Designing a minibinder against a BlaI/MecI/CopY family regulator

A tryptophan near the end of the target chain, with a phenylalanine right beside it, is the landmark of this binding site. The target is a transcriptional regulator of the BlaI/MecI/CopY family from Peptostreptococcaceae, and the binder is a three-helix protein of 63 residues.

Target sequence: MNFNIKRLPDGEFSIMKIIWGLNPPITTHDISQSSNFDVNLKPQTVLTILARLTEKGFLTSERKGKERLYTPIISEKEYLDIETGDFLHRYSGNSMGSLIKTLCNESKLTKQDLDDLKIWFSKKE

Starting binder sequence: PPSPEEQREEDALAFAYVAMLIIFGRPSPREAGITVREWLAGPTEAERERARVIYREALRALQ

Predicted complex (target, then binder):
């Protein structure tokens, strides 16, 4: 079945990245204990995000006693494959060259930054 | 000054960097108050592989 998966808002994406690094089933406690958890997120905000992710089809949830357990439906690889494809499709064809030049002029990357990027992209690990 | 080939590569690197900011939903190095080198420690291997696809497509588009 081919679902139309939309790009996640930043808050939802960061929560999904934590979930993809955990072993299901996952509780809100498991999420809050991750070293990648944004300590500025209030518990009610996390619950709202999880409900939205469940509604969007990224998670299933079930209640077990007093807590809710979450399991990812969509893998990180599946999500990123879709988003990368959508990005490249949006900017494909003759417009990509023009956009590249515009973004390069506005990026404000230093020479050191470009060297760091070059090394990072060249790694085989 | 960079050669034409080096400039093409640098342009593609910059494009892939901006694409990572858009696709991966990360604060920029400036917004997070860190260097690009430090920022590059954050992406997962899946994210890095997808950024490489974008980089290669940018190189192709600039030929």
């Amino acid at each position: 079945m081919n679902f139309n998966i939309k790009r996640l808002p930043d808050g939802e994406f960061s929560i999904m990245k934590i979930i993809w690094g955990l072993n299901p089933p996952i509780t809100t406690h498991d999420i809050s204990q991750s070293s990648n958890f944004d300590v500025n997120l209030k518990p009610q905000t996390v619950l709202t995000i999880l409900a939205r992710l469940t509604e969007k089809g990224f998670l299933t949830s079930e209640r077990k006693g007093k807590e809710r357990l979450y399991t990812p439906i969509i893998s990180e690889k599946e999500y990123l494959d879709i988003e990368t494809g959508d990005f490249l499709h949006r900017y494909s064809g003759n417009s990509m060259g023009s956009l590249i030049k515009t973004l390069c002029n506005e990026s404000k990357l230093t020479k050191q930054d470009l060297d760091d990027l070059k090394i990072w992209f060249s790694k085989k690990e | 000054p960079p050669s034409p080939e080096e400039q093409r590569e640098e342009d593609a690197l910059a494009f892939a960097y901006v694409a990572m900011l858009i696709i991966f939903g990360r604060p920029s190095p400036r917004e997070a108050g860190i260097t690009v080198r430090e920022w590059l420690a954050g992406p997962t291997e899946a994210e890095r592989e997808r950024a490489r696809v974008i980089y290669r497509e940018a190189l192709r588009a600039l030929q």

Every structure and effect described here comes from computer prediction, not from measurement. Each candidate makes one substitution in the baseline, the best binder so far, and is compared with it.

What happens with Glu47→Arg, a charge reversal in the binder's third helix?

Prediction: Predicted affinity falls sharply, and Glu47 stays. The glutamate forms a salt bridge with target Lys17, although it also lies near target Glu76. The arginine variant cannot be placed reliably on the target, so its contacts are unknown. Setting a longer, positive side chain against the lysine plausibly spoils a close fit.

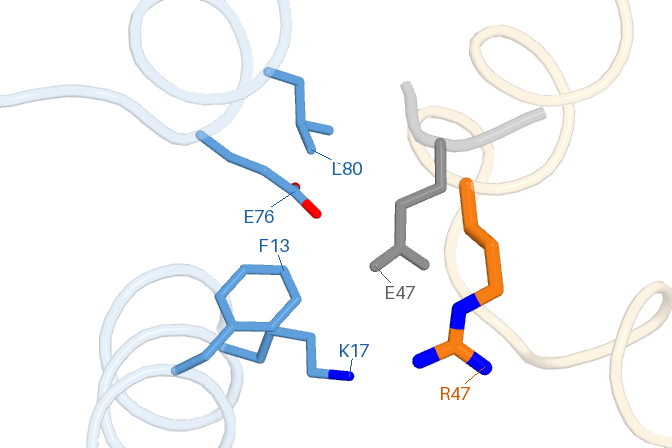
Glu47→Arg overlaid on the baseline pose, with the old side chain gray, the new one orange, and target Phe13, Lys17, Glu76 and Leu80 blue. In every panel, a dashed line is a polar contact in that particular model; the text counts only contacts that most of the models share.

What does Arg50→Thr do, one turn along the same helix?

Prediction: The modelled interaction gets stronger, and Thr50 enters the baseline. Arginine rests on target Leu80 and pairs with Asp81, but brings its charge close to Lys77. Threonine keeps only the Leu80 contact, and binder Ala14 loses touch with target Cys104. Relief from repulsion may outweigh the lost salt bridge.

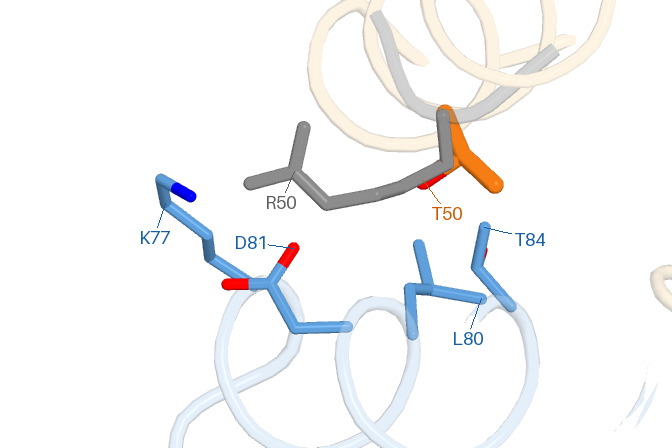
Arg50→Thr beside target Lys77, Leu80, Asp81 and Thr84.

How does Ala19→Val, adding bulk in the first helix, fare?

Prediction: Predicted binding is essentially unchanged, so Ala19 remains. Either side chain lies against target Phe87. Elsewhere, gains such as a salt bridge from binder Asp11 to target Lys101 accompany the loss of binder Leu13's contact with target Leu114, with no net benefit.

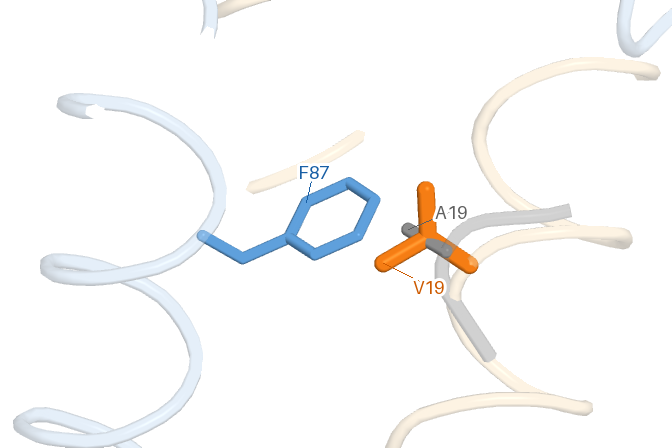
Ala19→Val next to target Phe87.

What follows from Phe24→Asp, at the end of the first helix?

Prediction: This substitution is predicted to weaken binding greatly and is discarded. Phenylalanine makes a nonpolar contact with target Leu80, whereas the aspartate variant yields no trustworthy arrangement of the complex. A likely reason is the cost of drawing a charged group out of water onto a hydrophobic patch.

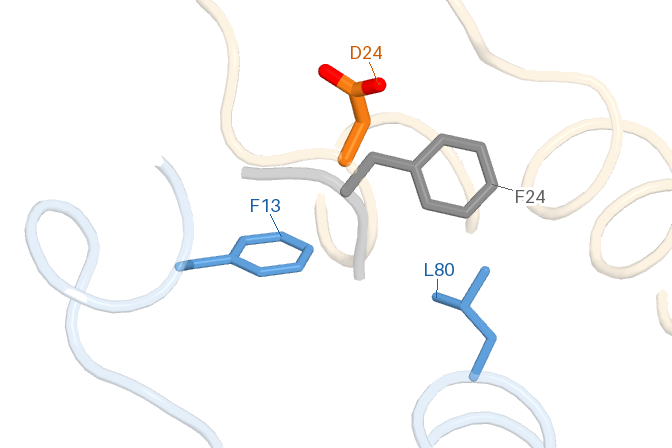
Phe24→Asp overlaid on the baseline pose, with target Phe13 and Leu80.

Does Arg37→Glu, a charge reversal in the second helix, make a difference?

Prediction: Predicted affinity holds about level, and Arg37 is retained. A salt bridge with target Asp116 gives way to neighboring negative charges. That looks unfavorable, but water may screen this pair enough that it matters little.

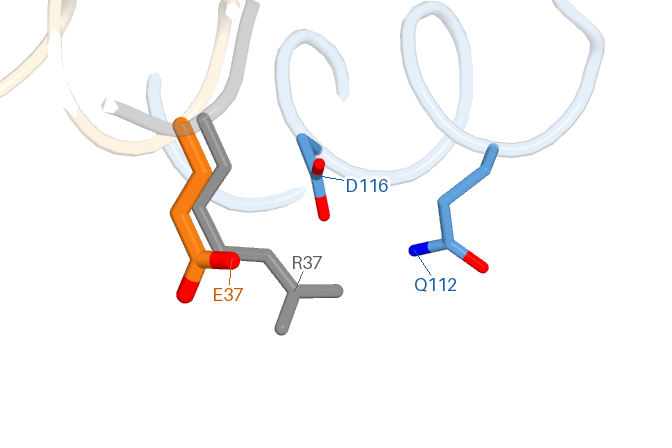
Arg37→Glu near target Gln112 and Asp116.

What comes of Gly25→Arg, in the loop after the first helix?

Prediction: Predicted affinity rises, and Arg25 is carried forward. Glycine only grazes target Arg7. Arginine reaches the target's Asp10 and Glu83 to form salt bridges, hydrogen bonds to its Tyr79 and the backbone of Leu8, and lies along its Arg7 and Phe13. This network appears to outweigh the nearby positive charge of Arg7. Elsewhere, binder Ala46 meets target Lys77 and binder Glu47 regains its bridge to target Lys17, while binder Phe24 slips off target Leu80.

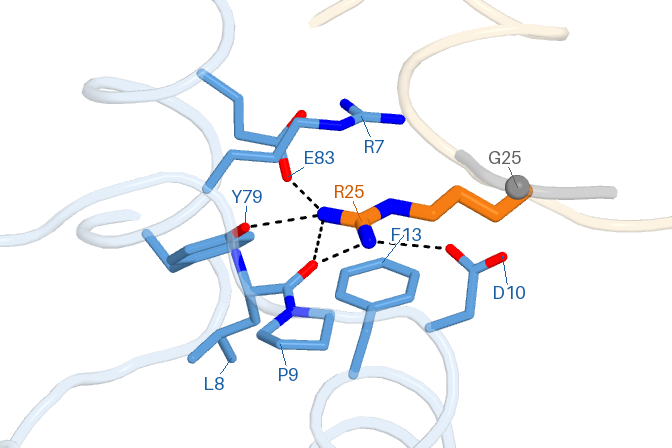
Gly25→Arg among target Arg7, Leu8, Asp10, Phe13, Tyr79 and Glu83.

And what of Val53→Arg, in the third helix?

Prediction: The modelled interaction stays much the same, leaving Val53 in place. Valine hardly reaches target Thr84, while arginine rests on it and forms a salt bridge with target Asp81. The new contacts may only repay the cost of immobilizing a flexible side chain.

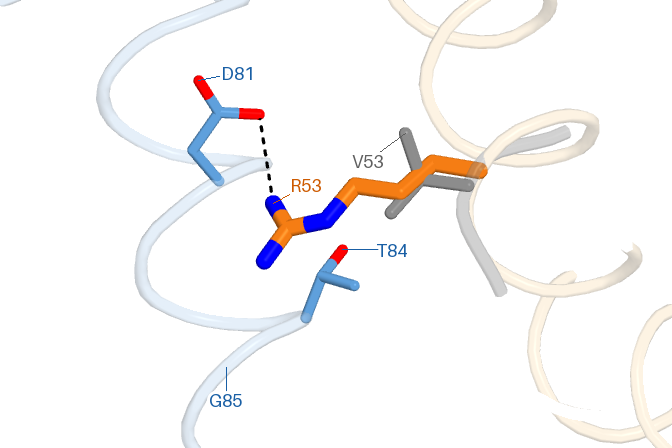
Val53→Arg with target Asp81, Thr84 and Gly85.

How does the binder respond to Pro43→Leu, in the loop before the third helix?

Prediction: Predicted binding is improved, and Leu43 joins the baseline. Proline sits against target Trp120, yet leucine only brushes it. Binder Phe24 returns to target Leu80, and target Asp116 gains packing from binder Val36 and a backbone hydrogen bond from binder Arg37. Meanwhile binder Glu9, Leu13 and Met20 lose interactions with target Lys118, Leu114 and Trp120, respectively. The local contact does not explain the gain; perhaps removing a rigid proline lets the helices settle differently.

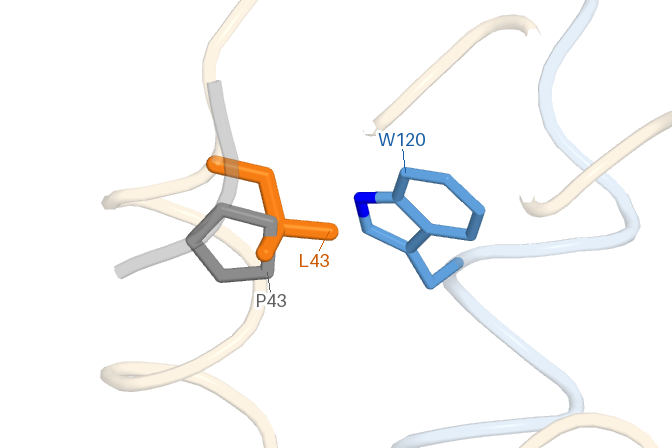
Pro43→Leu beside target Trp120.

What is the effect of Phe15→Gln, a polar replacement in the first helix?

Prediction: Predicted affinity barely moves, and Phe15 stays. The ring touches target Phe87, Leu88, Tyr91 and Ile100, whereas glutamine touches Ile100 and Cys104. Binder Ala16 and Ile54 also lose packing. The contacts do not explain why so much can be given up.

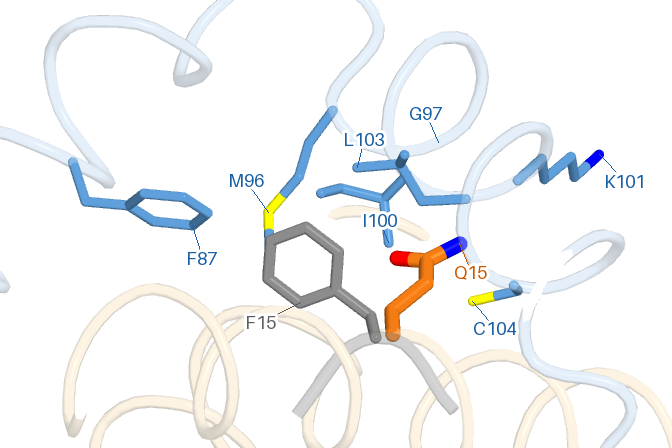
Phe15→Gln with target residues including Phe87, Ile100 and Cys104.

Does Glu10→Ile, earlier in that helix, shift the balance?

Prediction: Predicted binding is about the same, so Glu10 remains. Isoleucine keeps the contact with target Leu114 but cannot form glutamate's salt bridge with target Lys118. New interactions, of binder Glu9 with Lys118 and binder Glu49 with target Lys77, may compensate.

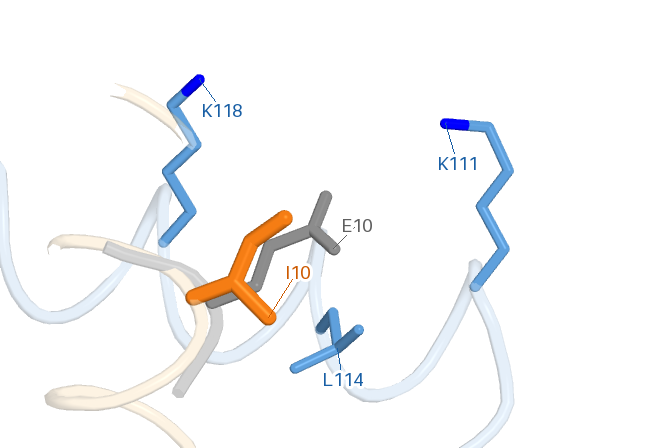
Ile replacing binder Glu10 near target Lys111, Leu114 and Lys118.

What happens when Ile22→Leu moves a side-chain branch in the first helix?

Prediction: The modelled interaction is about as strong as before, and Ile22 is kept. Both isomers lean on target Phe87, which seems to accept either shape. A new salt bridge from binder Arg52 to target Glu125 brings no evident advantage.

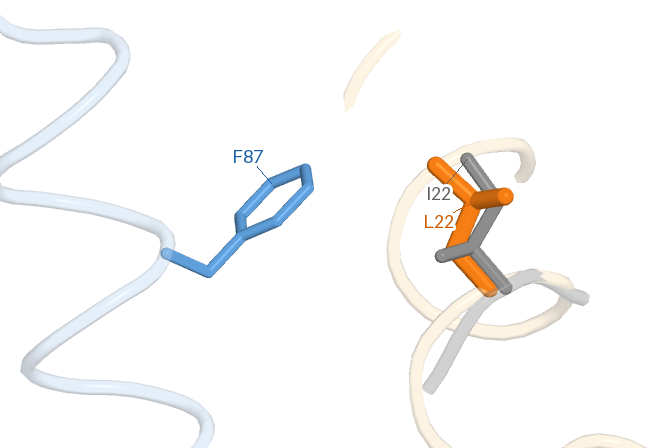
Ile22→Leu next to target Phe87.

How does Tyr17→Leu, which removes a ring from the first helix, turn out?

Prediction: Predicted affinity is steady, and the baseline keeps Tyr17. Tyrosine spans target Leu109 and Leu117, while the shorter leucine reaches only Leu117. That remaining hydrophobic contact may be sufficient.

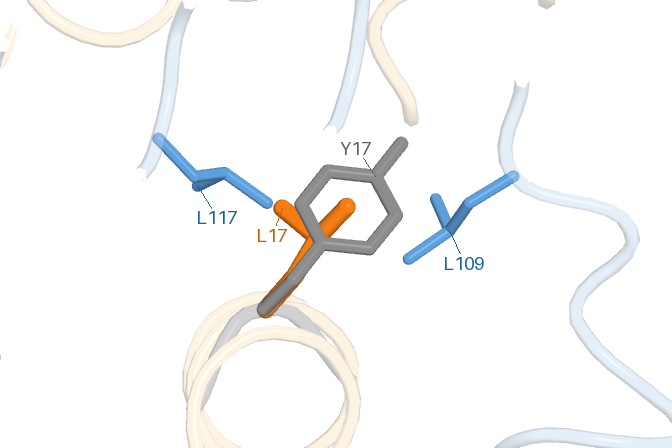
Tyr17→Leu with target Leu109 and Leu117.

What does a larger ring in the third helix, Tyr55→Trp, bring?

Prediction: Computed binding shows no clear change, so Tyr55 stays. Both rings meet target Phe121, suggesting that tyrosine already covers the useful surface. Restored contacts of binder Glu9 with target Lys118 and binder Leu13 with target Leu114 do not tip the result.

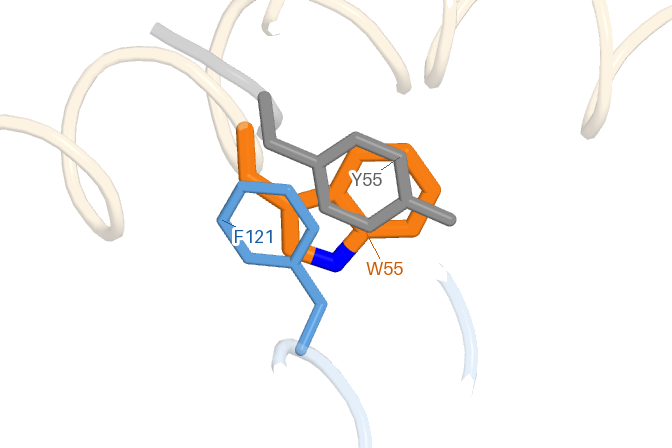
Tyr55→Trp beside target Phe121.

What if the second helix loses a charge through Arg37→Gln?

Prediction: Predicted binding is effectively unchanged, and Arg37 remains. Glutamine preserves both the packing and the backbone hydrogen bond with target Asp116. Positive, negative and neutral residues have now fared alike here, so charge seems unimportant at this position.

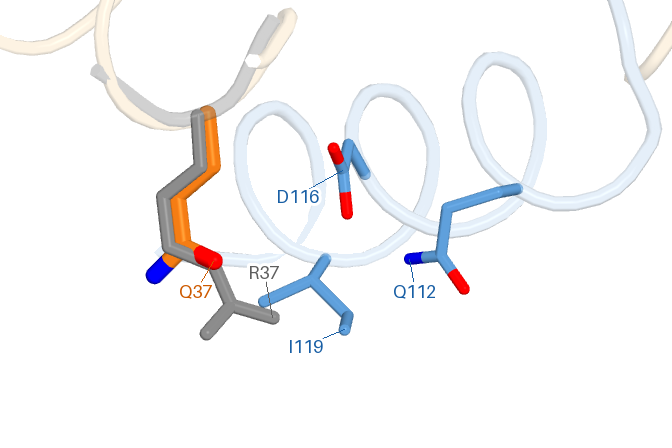
Arg37→Gln near target Gln112, Asp116 and Ile119.

Does Asp11→Asn, acid to amide in the first helix, matter?

Prediction: The modelled interaction keeps roughly its strength, and the substitution is not adopted. Aspartate skims target Ile100 and Lys101, while asparagine settles more closely on Ile100. A small polar group probably gains little from that nonpolar neighbor.

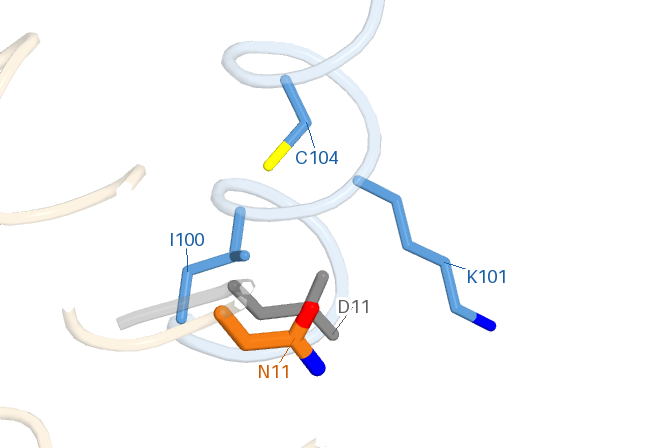
Asp11→Asn with target Ile100, Lys101 and Cys104.

How about Ala14→Val, one turn further along?

Prediction: Predicted affinity neither rises nor falls appreciably, so Ala14 stays. Both residues contact target Cys104, and binder Leu62 picks up target Met96. There appears to be room for valine but little reward for filling it.

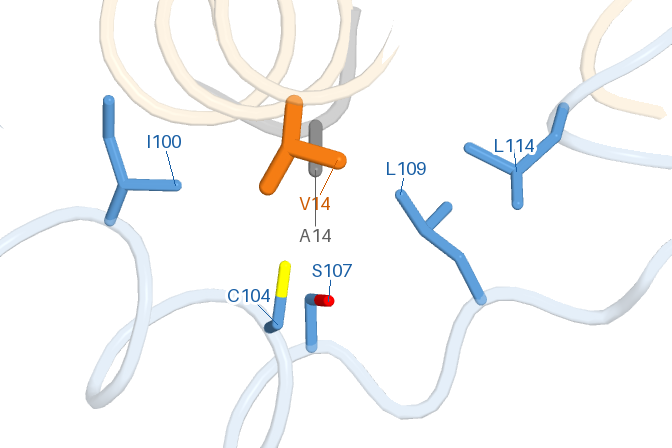
Ala14→Val among target Ile100, Cys104, Ser107, Leu109 and Leu114.

What results from Glu47→Asp, which shortens an acid in the third helix?

Prediction: The modelled interaction gets much weaker, and Glu47 is retained. Like glutamate, aspartate bridges to target Lys17 and lies near target Glu76, so these contacts do not explain the drop. Among other shifts, binder Met20 moves from target Phe121 to Trp120, and binder Phe15 leaves target Leu88. Keeping the bridge with a shorter side chain may displace the binder. Taken with the arginine result, this suggests that both reach and charge matter.

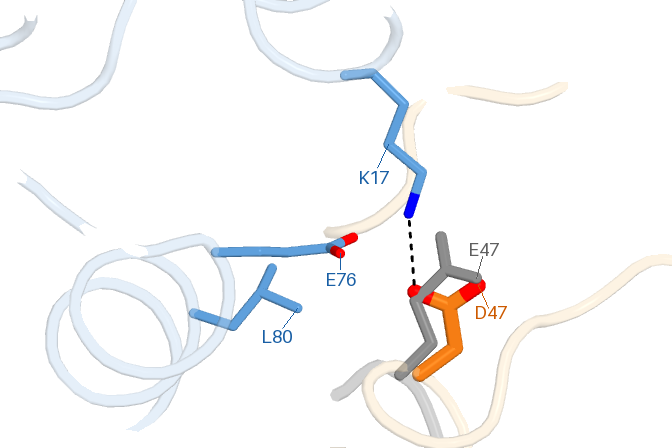
Glu47→Asp beside target Lys17, Glu76 and Leu80.

The best design combines Arg50→Thr, Gly25→Arg and Pro43→Leu. Its predicted binding is far stronger than that of the starting binder, and its interface is modelled with confidence.

Final binder sequence: PPSPEEQREEDALAFAYVAMLIIFRRPSPREAGITVREWLAGLTEAERETARVIYREALRALQ

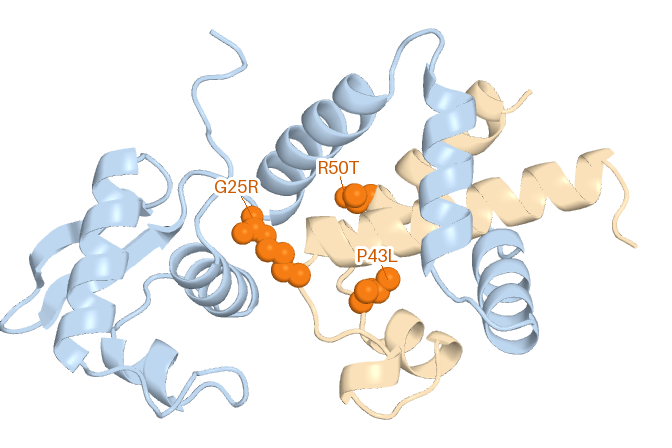
The final complex, with the target pale blue, the binder pale orange and the substituted side chains as orange spheres.

What, then, does this target want? The predictions favor a broad hydrophobic face. Binder Leu13, Met20, Leu40, Ala51 and Tyr55 cover the target's Trp120 and Phe121, while binder Phe15, Ala19, Ile22 and Ile23 surround its Phe87. The nonpolar swaps tried on this face are tolerated without gain, as is glutamine at position 15.

The sharper preferences lie around target Phe13, Lys17 and Leu80. There the predictions favor a binder with arginine at 25 to reach target Asp10 and Glu83, a hydrophobic ring at 24, glutamate at 47 and a small neutral threonine at 50, along with leucine over proline at loop position 43. They argue against aspartate at 24 and against shortening or reversing the acid at 47. An added salt bridge, as at binder position 53, is not in itself a reason to expect stronger binding.